# Tuning a minibinder against the small subunit of phosphomevalonate dehydratase

A lone tyrosine stands out in this binding site on the small subunit of phosphomevalonate dehydratase from Methanothermobacter thermautotrophicus. With a phenylalanine and a methionine it forms a hydrophobic patch, while two arginines give the site a charged region.

Target sequence: MEVDCRVISRGKGRGPVLVSTEPLSFLGGVDPGTGRVIDQKHPLHGRSIRGKVLLIPGGKGSTVGSYVIFQMAKNETAPAAIICLNAEPIIATGAIMAGIPMVDRPSEDLLGLLEDSMEVEVDADEGKIRF

Starting binder sequence: FSPDQIRLMSEMERLTFEVVDTGTQEAVNRLIRAYERAKAKGYGTVAEMIKAAADRLQEQVDDQ

Structure prediction before any mutation:
Amino acid sequence: MEVDCRVISRGKGRGPVLVSTEPLSFLGGVDPGTGRVIDQKHPLHGRSIRGKVLLIPGGKGSTVGSYVIFQMAKNETAPAAIICLNAEPIIATGAIMAGIPMVDRPSEDLLGLLEDSMEVEVDADEGKIRF
Amino acid sequence: FSPDQIRLMSEMERLTFEVVDTGTQEAVNRLIRAYERAKAKGYGTVAEMIKAAADRLQEQVDDQ
Repeated sequence: MEVDCRVISRGKGRGPVLVSTEPLSFLGGVDPGTGRVIDQKHPLHGRSIRGKVLLIPGGKGSTVGSYVIFQMAKNETAPAAIICLNAEPIIATGAIMAGIPMVDRPSEDLLGLLEDSMEVEVDADEGKIRF
Repeated sequence: FSPDQIRLMSEMERLTFEVVDTGTQEAVNRLIRAYERAKAKGYGTVAEMIKAAADRLQEQVDDQ
């Protein structure tokens, strides 16, 4: 299946999808050294975002969150791609700085279509999500 | 990060998203000027972050 989207940060990434209905805070919620979600109250707690296609409604937290995302790329613990419902400046900036493919505003209801660990490709060069 | 560095990082985020929304060279140029201010103030890490964003967004605008 192929879904249209808006390009935020160019590139192509693929991997198992990691689906969250809750926003994710990178500062304090993700360990940049490992890629694991450390926020104990987050539904993804204990899961690693490294190498995953991360589907989230958006981010939250402080401006320093973009720096955390930048550090994750340097540590090779970043997700393979990010899909947001609507991108927010903190996550978008982090993805752009880090070279992480990122898209938002999918033309279909991905939360209804994607199940945990499905293989997904984000083509942020053409604005397509494929699964 | 100091309060001034955080303010500049917030400006970077706003300007970055302005480039995403508009796709214009004028928005990229504003981001480049923010990089120059960070560098002039000696904010090495913040300057590195802004340069990384500006370079990537310049490529995206050039491809449009």

The 64-residue binder engages mainly through helices 1 and 3. Each variant adds one mutation to the template, the best design so far. All structures and effects are computed rather than measured, by predicting each complex and comparing the interfaces.

## 1. T16Q

The binder's Thr16, in helix 1, rests against target Thr93. Glutamine here is predicted to be strongly deleterious. It hydrogen-bonds to Thr93, but binder Met12 loses that residue, and binder Glu13 loses its hydrogen bonds to target Thr63 and Ser66. The longer side chain probably displaces its neighbours.

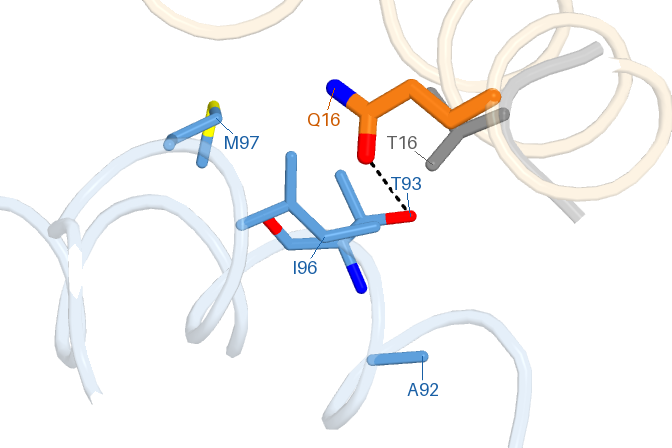
T16Q beside target Thr93 and Ile96, with the old side chain gray, the new one orange and target residues blue. Here and below, any dashes link polar atoms that lie close in one sampled model; the description keeps to bonds found in a majority of the models.

## 2. D63E

Near the end of helix 3, binder Asp63 forms a salt bridge with target Arg10. Lengthening it to glutamate is predicted to be neutral. The bridge persists, suggesting that the flexible arginine can reach either acid.

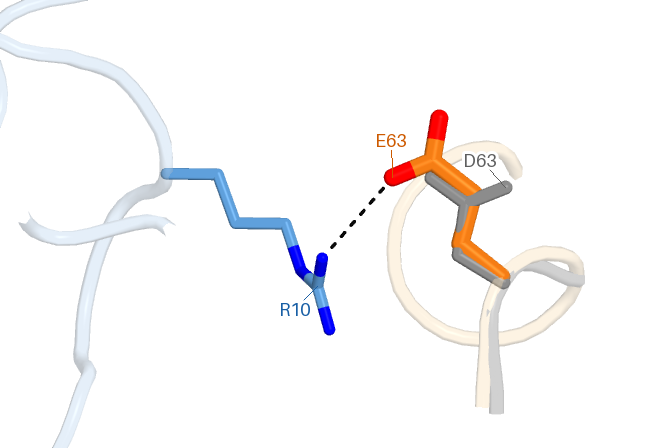
D63E beside target Arg10.

## 3. P3A

Binder Pro3, early in helix 1, has no lasting contact with the target. The alanine variant ranks level with the template. Ala3 makes no steady contact either, and small shifts along helix 3 have no apparent net effect.

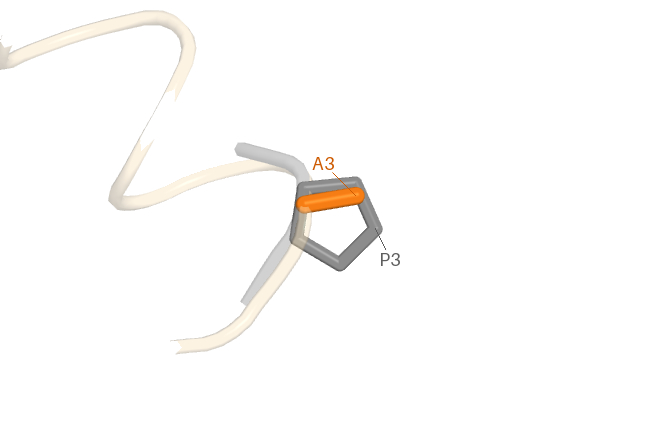
P3A, with no target residue near enough to draw.

## 4. D63T

Threonine removes the charge that pairs binder Asp63 with target Arg10. The mutation is predicted to be tolerated, without gain. The threonine only grazes Arg10, while binder Val20 settles against target Ile8. This salt bridge seems to contribute little.

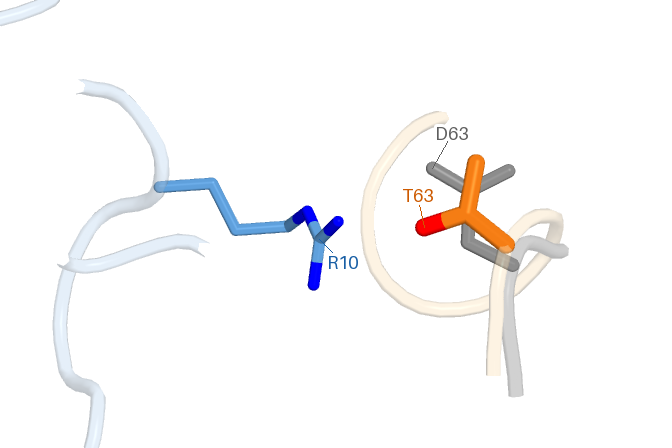
D63T next to target Arg10.

## 5. M49L

Binder Met49, in helix 3, lies on the hydrophobic patch of target Tyr67, Phe70 and Met97. Leucine leaves the ranking essentially unchanged. It reaches all three, although binder Ala52 loses Phe70, so another large nonpolar side chain apparently serves. The template keeps methionine.

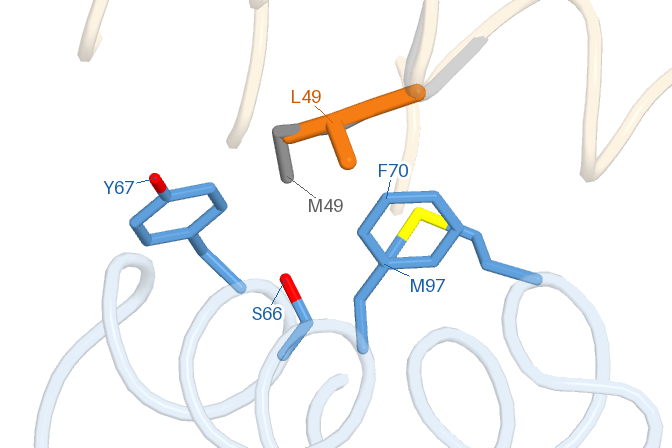
M49L among target Tyr67, Phe70 and Met97.

## 6. R56Y

From helix 3, binder Arg56 hydrogen-bonds to target Ser9 and the backbones of Arg10 and Ile96, and touches Ile96 and Gly99. Tyrosine is predicted to diminish binding. Its ring lies against Ser9 and Ile96, but of those hydrogen bonds only the one to Arg10 survives. A single hydroxyl probably cannot replace arginine's several donors.

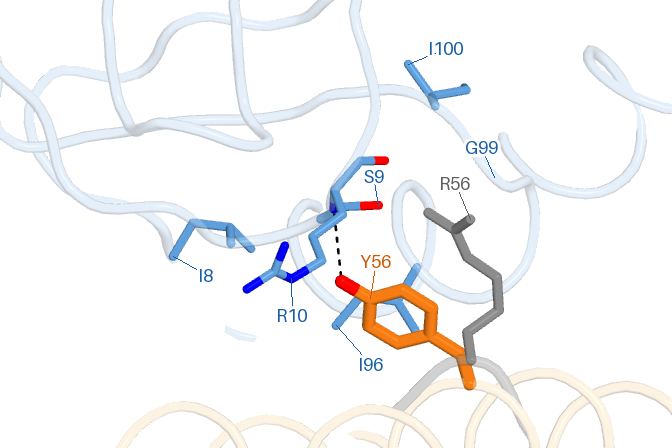
R56Y with target Ser9, Arg10, Ile96 and Gly99.

## 7. M49T

This variant puts threonine where binder Met49 spans target Tyr67, Phe70 and Met97. It ranks far lower. Thr49 reaches only Met97, and binder Glu48 also loses Phe70. Set beside leucine, this suggests that the position needs enough nonpolar bulk to cover both aromatic rings.

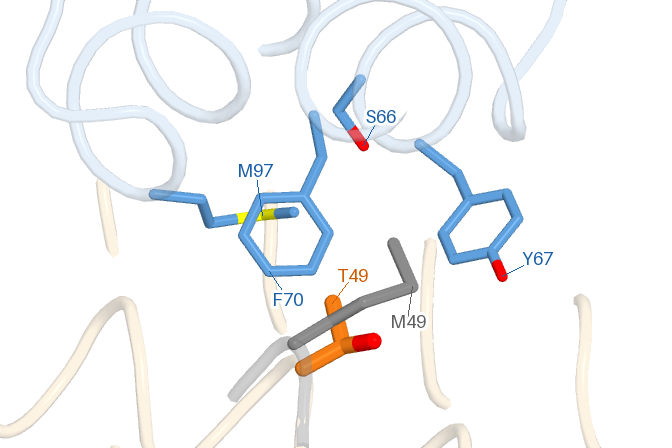
M49T facing target Tyr67, Phe70 and Met97.

## 8. M12E

Binder Met12, in helix 1, nestles against target Thr93 and Met97. Glutamate is predicted to be severely damaging. It scarcely meets either residue, and a new salt bridge from binder Glu59 to target Arg10 does not compensate. The likely cost is lost packing, plus a charge stranded on a mostly nonpolar surface.

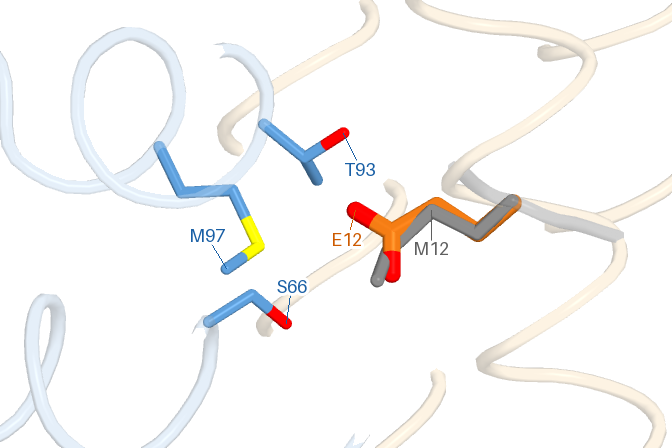
M12E near target Thr93 and Met97.

## 9. V20W

Binder Val20, in helix 1, only brushes target Ile8 and Ile96. With tryptophan, the design ranks much lower. The indole contacts target Arg6 and Ile8 and hydrogen-bonds to the Val7 backbone, but contacts rearrange further along the binder, with Phe1 losing target Val64 and Met12 losing target Thr93. The bulky ring may lever the helix out of position.

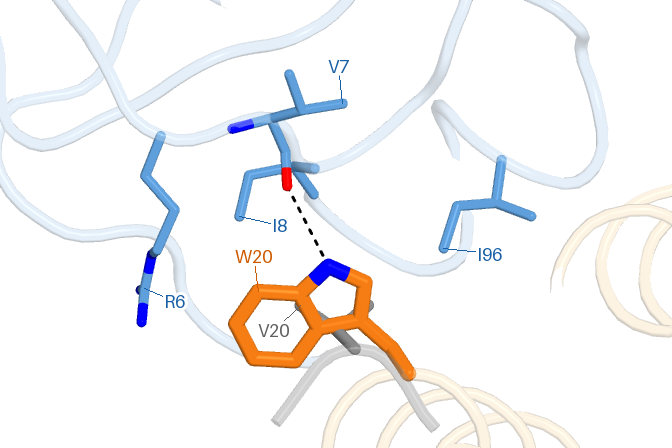
V20W alongside target Arg6, Val7, Ile8 and Ile96.

## 10. E13H

The template is still the starting design, whose helix 1 residue Glu13 hydrogen-bonds to target Thr63 and Ser66 and contacts Pro89, Ile90 and Thr93. Histidine is predicted to boost binding, and this variant becomes the template. His13 fits against all five residues and keeps the Ser66 hydrogen bond, while binder Ile6 gains contact with Thr63. A ring that can hydrogen-bond without carrying a charge plausibly suits this partly nonpolar pocket better than a carboxylate.

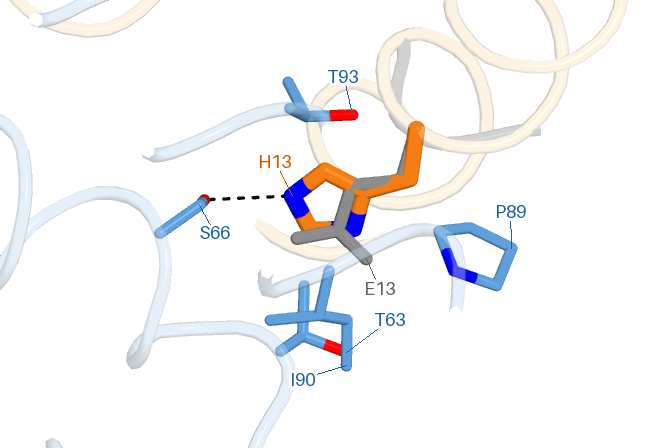
E13H amid target Thr63, Ser66, Pro89, Ile90 and Thr93.

## 11. H13M

Methionine now replaces binder His13, which fills that pocket and bonds to target Ser66. The predicted effect is highly deleterious. Met13 retains four of the five target neighbours but loses Pro89 and the hydrogen bond. Glutamate and histidine both make these two contacts, suggesting that hydrophobic filling alone is insufficient.

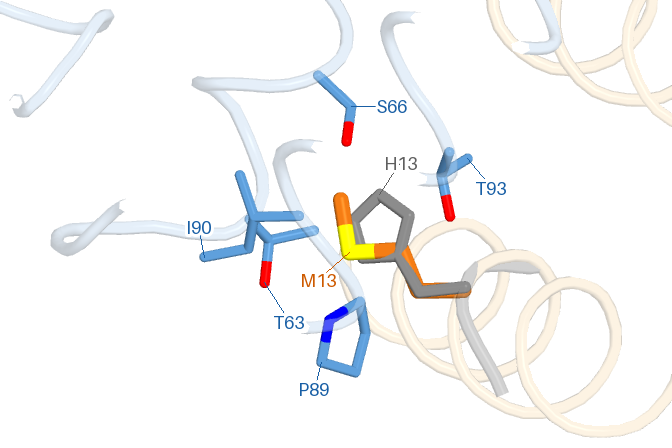
H13M amid target Thr63, Ser66, Pro89, Ile90 and Thr93.

## 12. Q64Y

Gln64, the binder's last residue, makes no persistent target contact. The tyrosine variant ranks lower. Its ring merely skims target Arg10, and the contacts do not explain the drop.

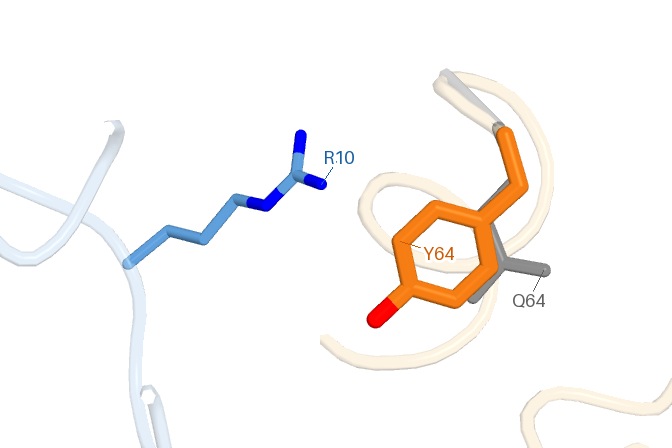
Q64Y near target Arg10.

## 13. Q60R

Binder Gln60, in helix 3, leans on target Arg10 and hydrogen-bonds to its backbone. Arginine is predicted to be slightly advantageous and joins His13 in the template. Arg60 bonds instead to the backbones of target Val7 and Ile8. Its length and multiple donors probably suit the carbonyls along this strand.

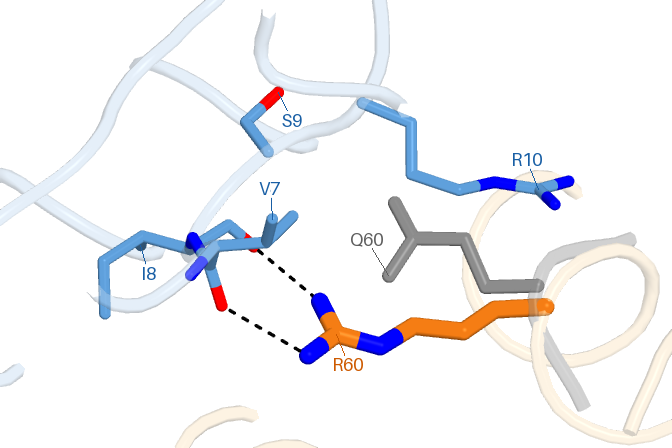
Q60R along target Val7, Ile8, Ser9 and Arg10.

## 14. S10D

In helix 1, binder Ser10 hydrogen-bonds to target Thr63. Aspartate is predicted to be neutral, so serine stays. Asp10 preserves the bond and adds some packing on Thr63, suggesting that either small polar residue will do.

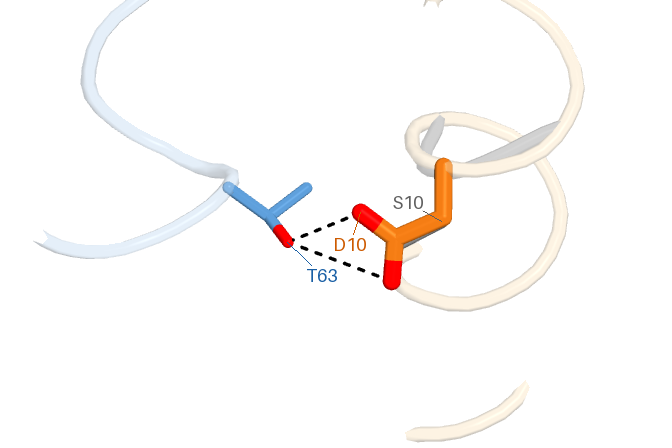
S10D beside target Thr63.

## 15. T16S

Serine trims a methyl group from binder Thr16, which sits against target Thr93. The mutation is predicted to be slightly beneficial and is kept. Ser16 still touches Thr93. Elsewhere, binder Glu59, Arg60 and Asp63 gain contacts with target Arg10, while binder Ser10 loses its bond to target Thr63. Together with the glutamine result, this suggests a tight spot where a smaller residue lets the binder settle.

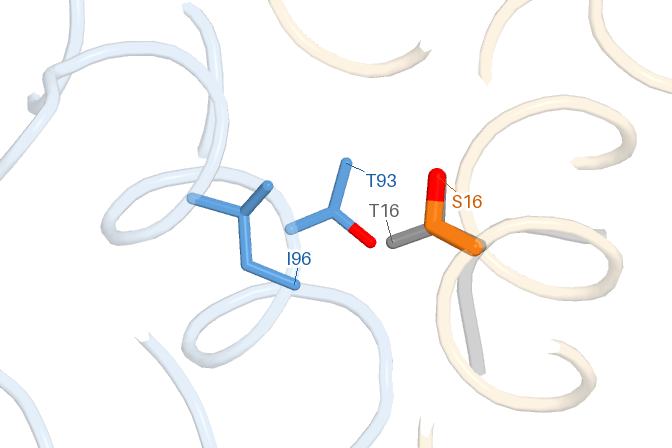
T16S beside target Thr93 and Ile96.

## What this target wants from a binder

The best design carries E13H, Q60R and T16S. It ranks far higher than the start, and its interface is predicted with confidence.

Final binder sequence: FSPDQIRLMSEMHRLSFEVVDTGTQEAVNRLIRAYERAKAKGYGTVAEMIKAAADRLQERVDDQ

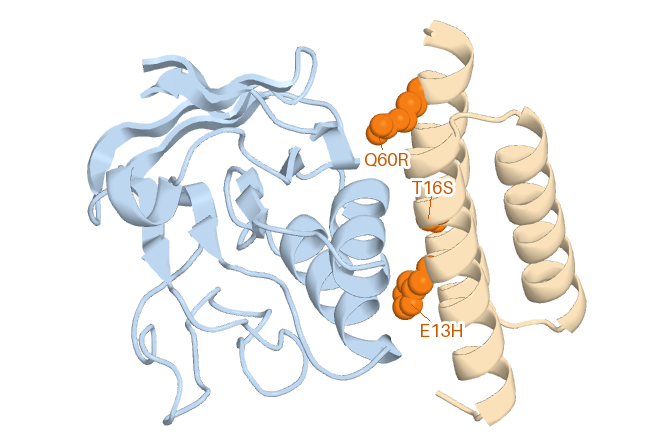
The final complex, with the target pale blue, the binder pale orange and the side chains changed by E13H, T16S and Q60R as orange spheres.

On binder helix 1, the predictions favor histidine at position 13, where it combines packing around target Pro89 with a hydrogen bond to Ser66. They also favor a small residue at 16 and nonpolar methionine at 12, both facing target Thr93, and valine over tryptophan at 20.

On helix 3, they favor methionine or leucine at 49 to cover target Tyr67, Phe70 and Met97. Arginine is preferred at 56, and slightly at 60, where it can donate hydrogen bonds to the target backbone. Binder positions 3, 10 and 63 tolerate the substitutions tried.

The predictions argue against extra bulk at 16 or 20, an acid at 12, methionine at 13, a short polar residue at 49, and tyrosine at 56 or 64. As Gln16 and Trp20 illustrate, a new hydrogen bond has to be weighed against the contacts lost elsewhere.